# Fitting an antibody to a DUF982 protein

How do you grip an oily patch surrounded by charges? This site on a DUF982 domain-containing protein from Rhizobiaceae mixes leucine, methionine, valine and phenylalanine with arginine, lysine and glutamate. A binder must cover the nonpolar groups without leaving the charged ones buried and unpaired.

Target sequence: MHSFWWDKSVQLELGNAGKYRDVKSTREAVECLMLRWPHQDGRALAAAKRVCLQALEGKVKTEKARRAFIKAAEEAHLSIRSQ

Starting antibody Fv: VH: EVQLVESGGGLVQPGGSLRLSCAASGFTFSDFSMNWVRQAPGKGLEWVGEIRNKAYSYTTHYAESVKGRFTISRDDSKNSLYLQMNSLKTEDTAVYYCARSFVLRYGGIVLWLFFAPWGQGTTVTVSS VL: DIVMTQTPLSLSVTPGQPASISCKSSQSLLVSENYTALNWVLQKPGQSPQRLIYEVSIRDSGVPDRFSGSGSGTDFTLKISRVEAEDVGVYYCMQIYKYATFGQGTKLEIK

Folding the sequences together gives this model.
């Protein structure tokens, strides 16, 4: 168990069509952004990487990381089923 | 505010032993990996080793220059990191810093995500 | 071990002029298409090291925008567009791909 859980998870379609990943924490968000993201570039992607790392460092609240992750998913045109 | 404060430095003879401590505050210590980095007088930075957190079985890794002589440990209940230094050599003379890191295991890969902050350092002098 | 090589090892710069520091790694620091494990660390005179830039190009909080990082794979560059007196110190490139190793450091001085 790690201390970076979100109050509300984000379910997004990442990778295979119709298959949703349930992202529950800033740690899981970083996994998606760094290892699984469909694009290499984007202003919202860059901001999400920065804000998520800041949240893991304790510099910003995890809700800010969650919001930045959602914006990156929107930029990448990923389907969000729940947020 | 995240703070790391090293202590336990001093003067020791070659072949002697010394134990350094690093007190952490302002963050959940048990969520992070911890590191020792040293800097010999007038020289650059040299990574000494790491200890991972409980989620990673407290695994340790050491630079070759200290392997077998130095032992890194931690006590999560005291928010403390330790460096036990045995068989000290004059080459071990340095300022010793503790530093926080964050690692992420995904599949067979261990990813280091960041390495910050650093403490203020404690000085170890190994001299006859 | 991953060897980090910095050039130059020393810079003397007139205030207001640019500075550029090169860093080469002995192997690629690319972890994925979206993560390269290269940081820059600054140690000001009499101070402990502090992170300056992480993931090649992302400035730490409080770092002025005259600092920029770039590069990929094995070749990285730190640039200061206009050097100021407060920029004096030793700059290290640092890989965190496999454990941590540092370049030799580049000492920046004001002419």
């Amino acid at each position: 168990m790690h201390s970076f859980w979100w109050d509300k998870s984000v379910q997004l379609e990442l990778g295979n069509a119709g298959k949703y990943r349930d992202v529950k924490s800033t740690r899981e968000a970083v996994e998606c952004l760094m290892l699984r993201w469909p694009h290499q570039d984007g202003r919202a992607l860059a901001a999400a990487k920065r804000v998520c790392l800041q949240a893991l460092e304790g510099k910003v609240k995890t809700e800010k990381a969650r919001r930045a992750f959602i914006k990156a998913a929107e930029e990448a045109h990923l389907s969000i089923r729940s947020q | 505010e995240v703070q790391l404060v090293e202590s336990g430095g001093g003067l020791v003879q070659p072949g002697g032993s010394l134990r350094l401590s690093c007190a952490a505050s302002g963050f959940t210590f048990s969520d992070f990996s911890m590191n020792w980095v040293r800097q010999a007088p007038g020289k650059g930075l040299e990574w000494v080793g790491e200890i991972r957190n409980k989620a990673y079985s407290y695994t340790t890794h050491y630079a070759e220059s200290v392997k077998g002589r130095f032992t890194i440990s931690r006590d999560d209940s005291k928010n403390s990191l330790y460096l036990q230094m045995n068989s000290l050599k004059t080459e071990d003379t340095a300022v010793y810093y503790c530093a926080r890191s964050f690692v992420l295991r995904y599949g067979g890969i261990v990813l280091w995500l960041f390495f910050a902050p650093w403490g203020q350092g404690t000085t170890v002098t190994v001299s006859s | 071990d991953i060897v980090m090589t910095q050039t130059p090892l020393s810079l003397s710069v007139t205030p207001g002029q640019p500075a550029s520091i090169s860093c080469k790694s002995s192997q690629s620091l690319l972890v994925s298409e979206n993560y390269t494990a290269l940081n820059w660390v600054l140690q000001k005179p009499g101070q402990s090291p502090q992170r300056l830039i992480y993931e090649v190009s992302i400035r730490d909080s409080g770092v002025p925008d005259r600092f920029s990082g770039s590069g990929s794979g094995t070749d990285f560059t730190l640039k200061i567009s206009r050097v100021e007196a407060e920029d004096v110190g030793v700059y290290y490139c640092m890989q965190i791909y496999k454990y941590a190793t540092f370049g030799q450091g580049t000492k920046l001085e004001i002419k």

Every structure and binding outcome here comes from a model, and none has been measured. Antibody residues carry H: or L: for the heavy or light chain, and unprefixed residues belong to the target. Numbering is sequential along each chain. Each mutant is built on, and compared with, the best design so far, called the parent sequence.

## The heavy-chain loops and the CDR-L2 region

Q: H:F102 rests against F4, R27 and L56. If H:F102R were made, would the antibody lose grip?

A: Yes, its predicted grip loosens sharply, and no reliable binding pose emerges. Arginine probably suits neither the nonpolar neighbours nor the positive R27.

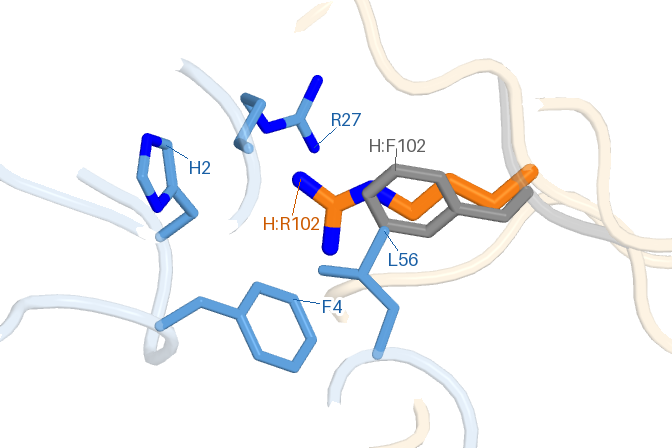
H:F102R near H2, F4, R27 and L56, with the old side chain gray, the new one orange and target residues blue. The close-ups each come from a single predicted structure, whose polar contacts are dashed; some don't hold up in repeat predictions, and the text doesn't count them.

Q: H:L113 touches V30, while L:D60 forms a salt bridge with K59 close to the like-charged E57. H:L113S with L:D60W: good idea or bad?

A: Bad; predicted binding drops steeply, and the pose is uncertain. Losing either the oily contact or the charge pair could be responsible.

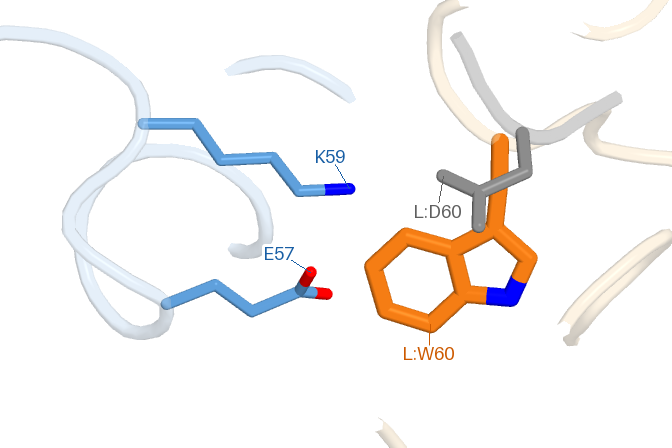
L:D60W, overlaid on the parent pose, with E57 and K59.

Q: L:I58 lies against R50, and L:D60 pairs with K59. How does L:I58R with L:D60N compare with the parent sequence?

A: It falls short in predicted affinity, with no dependable pose. Adding positive charge and removing negative charge may both be unwelcome near R50 and K59.

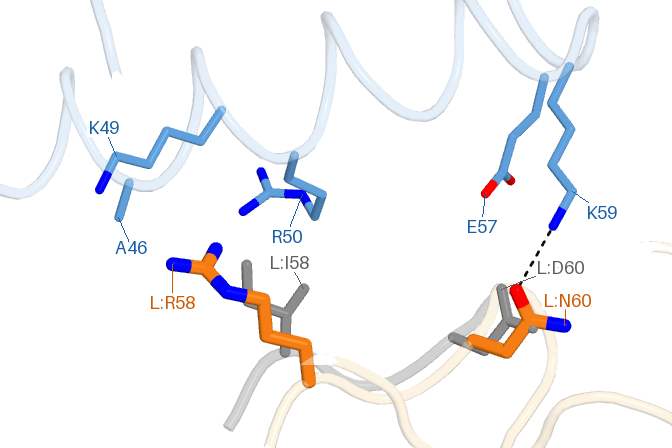
L:I58R and L:D60N with A46, K49, R50, E57 and K59.

Q: H:F114 contacts L56 and E57, and the framework residue L:Y54 covers L53. Would H:F114Y with L:Y54R lose grip?

A: Yes, the modelled grip loosens. The new contacts are uncertain, but both mutations add polarity near target leucines, which may be costly to bury.

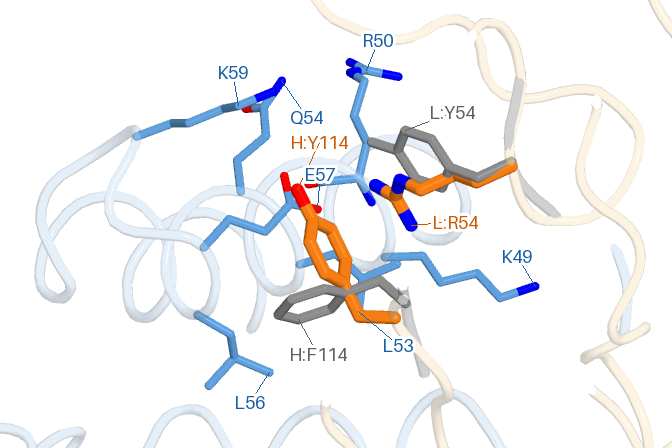
H:F114Y and L:Y54R, overlaid on the parent pose, near R50, L53, L56 and E57.

Q: H:D31 hydrogen-bonds to S3 and touches F4, while H:F102 meets F4, R27 and L56. Is H:D31S with H:F102Q a good idea?

A: No; computed binding falls a long way, leaving no trustworthy pose. A second polar replacement for H:F102 again suggests that its ring matters, though H:D31S may contribute.

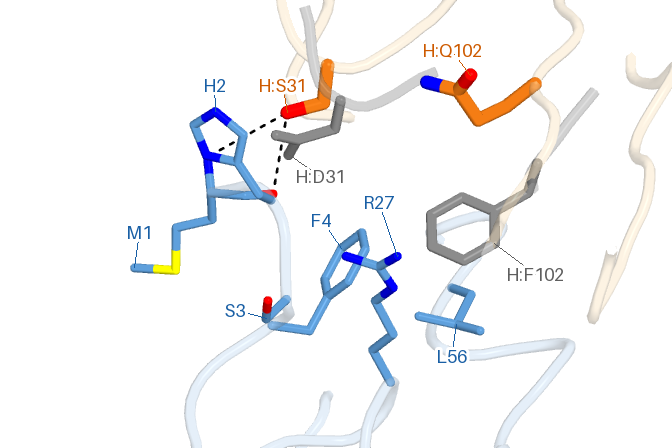
H:D31S and H:F102Q near S3, F4, R27 and L56.

Q: H:D31 engages S3 and F4, and H:V103 only grazes R27. How does H:D31V with H:V103I compare?

A: It outperforms the parent sequence in predicted affinity, and both mutations carry forward. H:V31 keeps the F4 contact but gives up the hydrogen bond, and H:I103 still just grazes R27. These contacts do not explain the gain, and neither mutation can claim it alone.

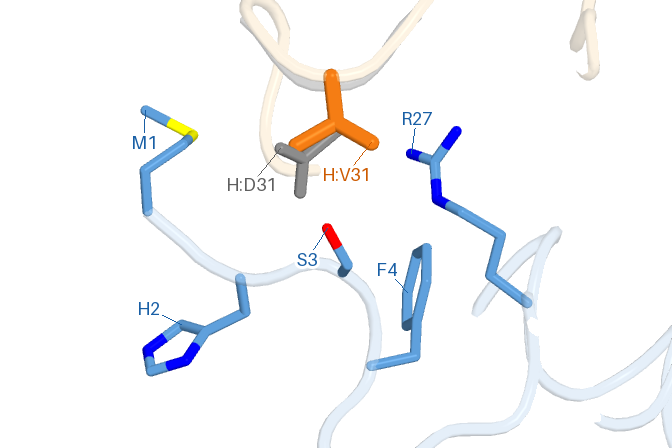
H:D31V with M1, H2, S3, F4 and R27.

## CDR-L1 and the edges of the site

Q: L:N34 touches M34 and hydrogen-bonds to the H39 backbone, while its own backbone bonds to K49. L:D60 pairs with K59. Would L:N34W with L:D60Y loosen the hold?

A: Yes, the predicted hold is far weaker, and the antibody cannot be placed reliably. Bulky rings probably cannot reproduce what one or both of these small polar residues do.

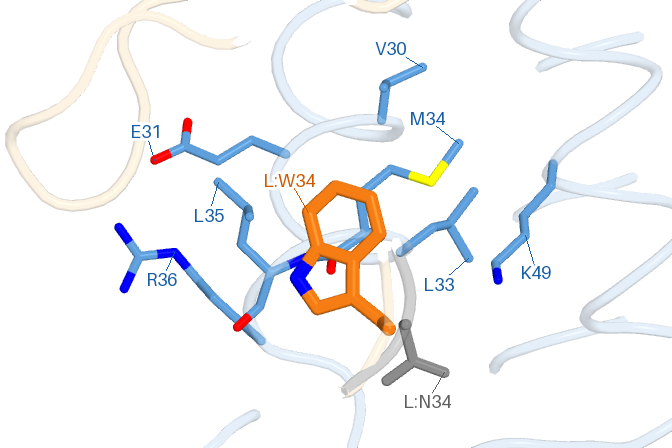
L:N34W, overlaid on the parent pose, near L33, M34, L35 and K49.

Q: H:F32 now only brushes F4 and L56, as L:S61 brushes Q54 and K59. H:F32M with L:S61Y: good or bad for binding?

A: Bad; expected binding drops heavily, with no clear pose. Such faint contacts hardly explain this, although the lost ring might support its loop or the added one might crowd the interface.

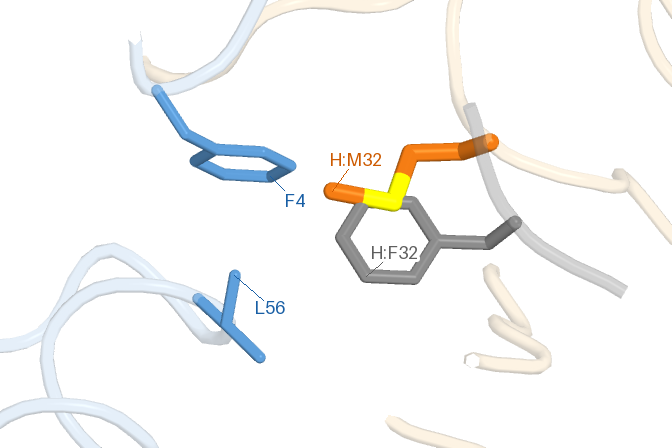
H:F32M with F4 and L56.

## CDR-H3 and its surroundings

Q: H:S30 makes no lasting target contact, and H:L113 sits on V30. How does H:S30M with H:L113W fare against the parent sequence?

A: It falls far short in predicted affinity. Tryptophan reaches V30, M34 and L53, and some packing appears elsewhere, but H:F114 leaves L56 and E57, and L:S32 loses its hydrogen bond to the M34 backbone. The large ring may win contacts at its neighbours' expense, though its effect is not isolated.

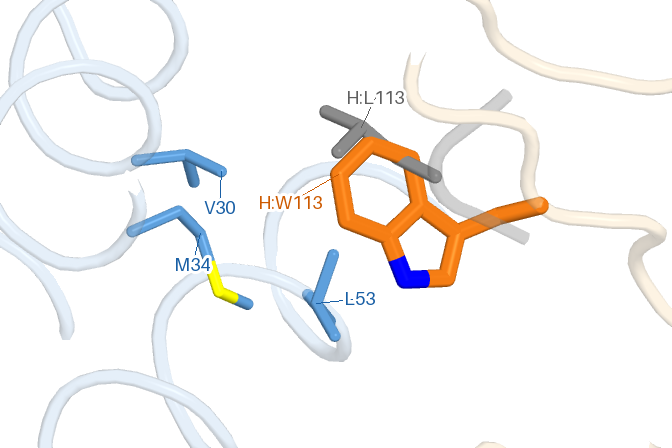
H:L113W with V30, M34 and L53.

Q: H:R100 hydrogen-bonds to the E57 backbone, and L:S61 skims Q54 and K59. Would H:R100N with L:S61N lose grip?

A: Yes, the computed grip is much looser. The antibody adopts a different pose, with H:N100 grazing L35 and L:N61 against R21. Asparagine may be too short to keep the arginine's bond.

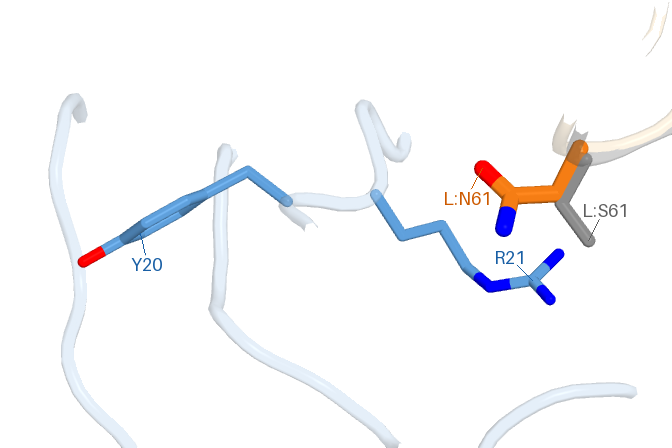
L:S61N with Y20 and R21, the parent overlaid on the mutant's pose.

Q: H:G108 has no persistent contact with the target. Is H:G108D a good idea or a bad one?

A: A bad one; predicted binding drops. The aspartate finds no steady partner, yet the pose shifts: H:F27 and H:T28 meet E57 and H:F32 meets L53, while H:Y106 leaves R36 and H:F114 leaves L56 and E57. Glycine may allow a loop shape that aspartate resists.

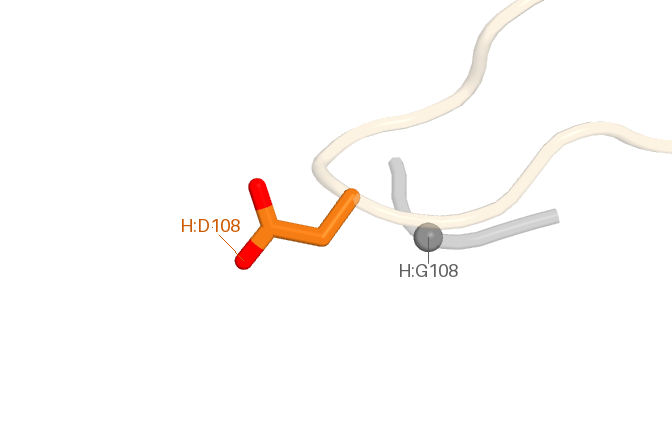
H:G108D, with no target residue near enough to draw.

Q: H:T28 lacks a steady partner, and H:F114 leans on L56 and E57. How does H:T28G with H:F114K compare?

A: Its modelled affinity is far below the parent's, and its pose is unresolved. Burying lysine beside leucine is probably costly, and glycine could also slacken CDR-H1.

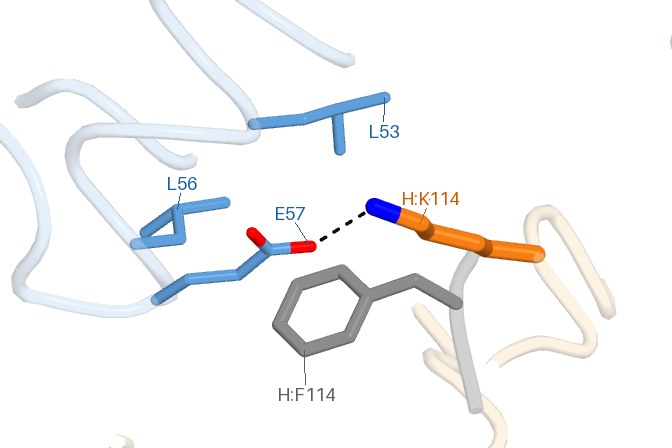
H:F114K with L53, L56 and E57.

Q: H:Y56, in CDR-H2, lightly touches R27, and H:F114 meets L56 and E57. Would H:Y56F with H:F114Y weaken the grip?

A: Yes, the predicted grip weakens greatly. In a shifted pose, H:F56 has no steady contact and H:Y114 moves to M34 and L53. H:F27 and H:T28 pick up E57, but H:F102 loses R27, and L:S32 loses M34 and L35. Both mutants carrying H:Y114 fare poorly, hinting that its hydroxyl fits badly, though neither tests it alone.

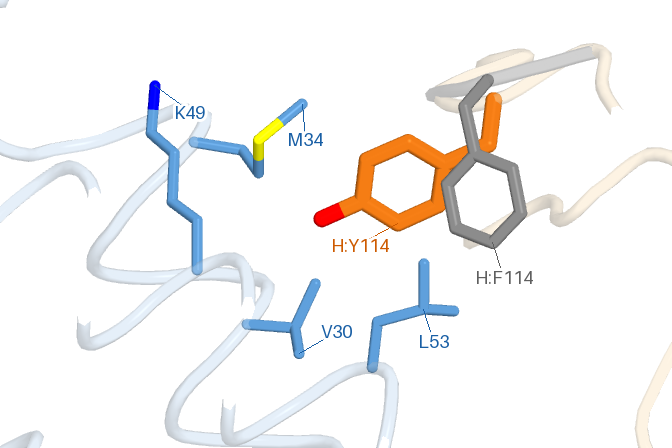
H:F114Y with V30, M34, K49 and L53, the parent overlaid on the mutant's pose.

Q: H:N53, in CDR-H2, makes no regular target contact, while H:F114 still touches L56 and E57. H:N53S with H:F114L: good idea or bad?

A: Good; predicted affinity rises, and this becomes the parent sequence. H:S53 finds no steady partner, while H:L114 settles against L53 and E57. Along the loop, H:L104 gains V30, H:I109 gains L35 and H:L111 gains M34. A smaller nonpolar residue may let CDR-H3 seat more closely, although H:N53S could share the credit.

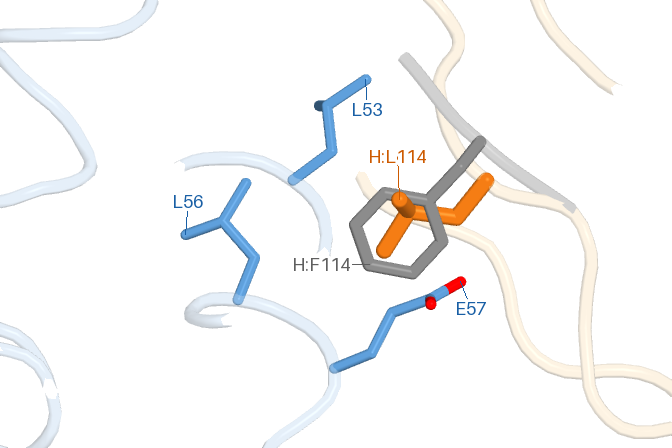
H:F114L with L53, L56 and E57.

## The M34–L35 patch and the target's N terminus

Q: H:Y106 touches L35 and R36, hydrogen-bonding to the latter, and L:Y35 covers M34. How does H:Y106R with L:Y35F compare?

A: It closely matches the parent sequence in predicted affinity and is not kept. H:R106 retains L35 and forms a salt bridge with E31. L:F35 still covers M34, while L:N34 trades the H39 backbone for that of W37. The mutations could each be neutral, or could cancel.

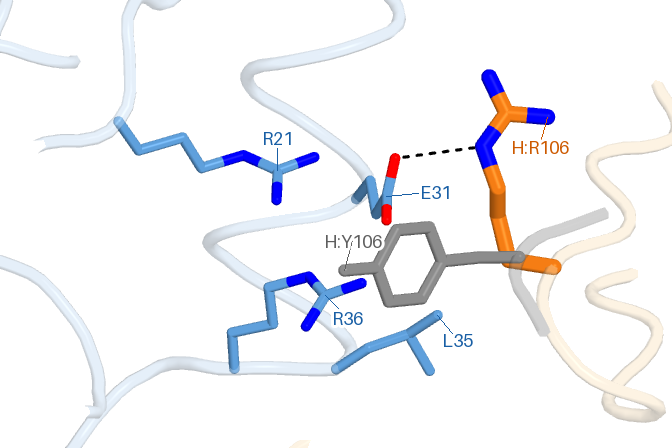
H:Y106R with R21, E31, L35 and R36.

Q: H:V31 rests on F4. If H:V31D restored the starting residue, would the antibody lose grip?

A: No, its predicted grip tightens, and the mutation joins the parent sequence. Aspartate touches H2 and F4 and hydrogen-bonds to both the side chain and backbone of S3, which valine's side chain cannot do. The earlier gain may therefore have come from H:V103I, or this position's preference may depend on the intervening mutations.

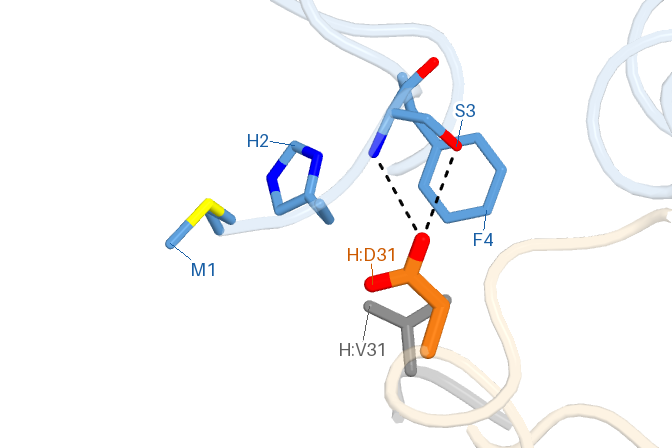
H:V31D with M1, H2, S3 and F4.

Q: L:Y35 lies against M34. Is L:Y35F on its own a good idea?

A: No; computed binding drops sharply. The ring still meets M34, but L:N34 swaps a hydrogen bond to the L33 backbone for one to the W37 backbone. That small change does not readily explain so large a loss. The hydroxyl may help organize CDR-L1, and H:Y106R may have offset its removal earlier, albeit in a different parent.

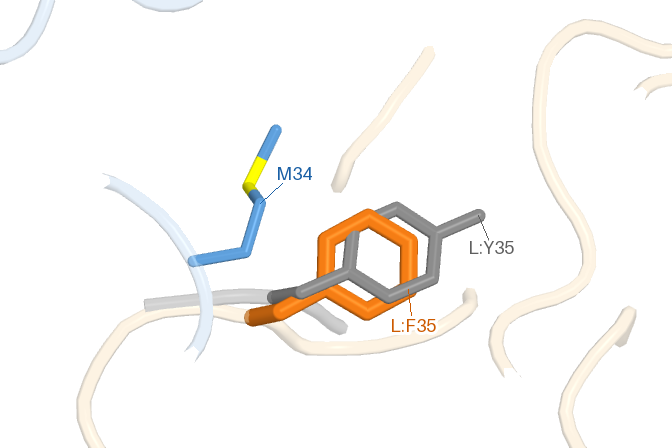
L:Y35F with M34.

Q: H:D31 engages H2, S3 and F4, and H:L104 lies across R27 and V30. How does H:D31H with H:L104Q compare?

A: It falls short in expected affinity. H:H31 bonds to S3 but loses its backbone, along with H2 and F4. H:Q104 bonds to R27 but leaves V30, and H:Y106 gains a bond to the R27 backbone while losing its packing against R36. The new hydrogen bonds apparently do not repay what is lost.

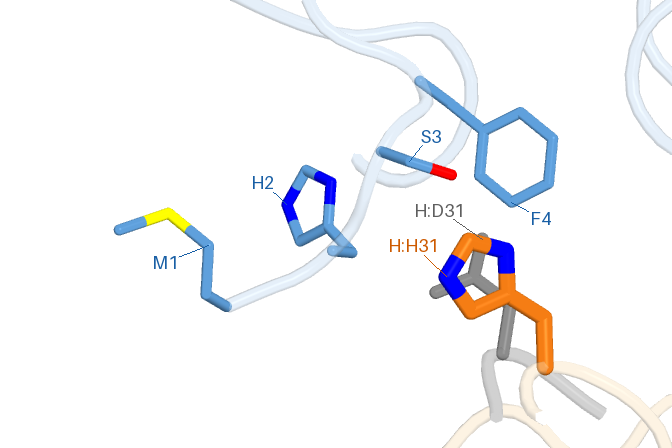
H:D31H with M1, H2, S3 and F4.

## The whole interface

The best design is the parent sequence produced by H:V31D. It differs from the start by H:N53S, H:V103I and H:F114L, and is predicted to bind far better, through a confidently modelled interface.

Final sequence: VH: EVQLVESGGGLVQPGGSLRLSCAASGFTFSDFSMNWVRQAPGKGLEWVGEIRSKAYSYTTHYAESVKGRFTISRDDSKNSLYLQMNSLKTEDTAVYYCARSFILRYGGIVLWLLFAPWGQGTTVTVSS VL: DIVMTQTPLSLSVTPGQPASISCKSSQSLLVSENYTALNWVLQKPGQSPQRLIYEVSIRDSGVPDRFSGSGSGTDFTLKISRVEAEDVGVYYCMQIYKYATFGQGTKLEIK

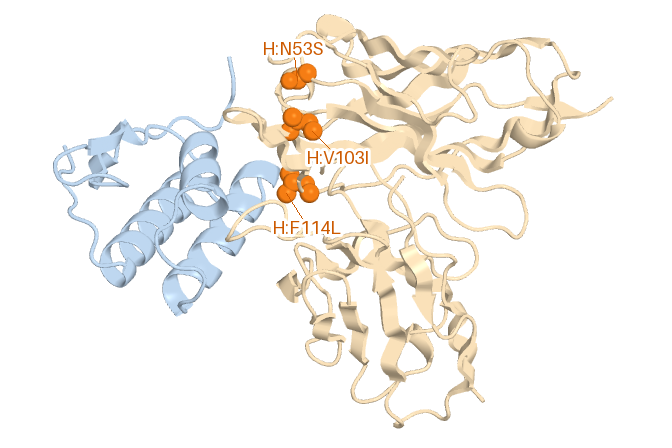
The final complex, with the target pale blue, the antibody pale orange and side chains that differ from the start as orange spheres.

The predictions favor a nonpolar CDR-H3 spread over the target's helices: an aromatic H:F102 against F4, R27 and L56, and aliphatic side chains at H:L104, H:I109, H:L111 and H:L114 covering V30, M34, L35 and L53. At H:114, the mutant with leucine fares best, although every replacement there comes with a second mutation.

Around that core, they favor well-placed polar groups. Single mutations support aspartate at H:31 beside S3 and tyrosine at L:35 over M34. The best model also keeps H:Y106 bonded to R36, the small L:S32 and L:N34 bonded to the target backbone, and salt bridges from L:R51 to E57, L:E55 to K49 and L:D60 to K59.

They argue against polar replacements for H:F102 and aspartate in place of H:G108. On the weaker evidence of paired mutations, they also discourage tyrosine or lysine at H:114, serine or tryptophan at H:113, shortening H:R100, and bulky rings at L:34, L:60 or L:61. An added contact is worth little here if it displaces those around it.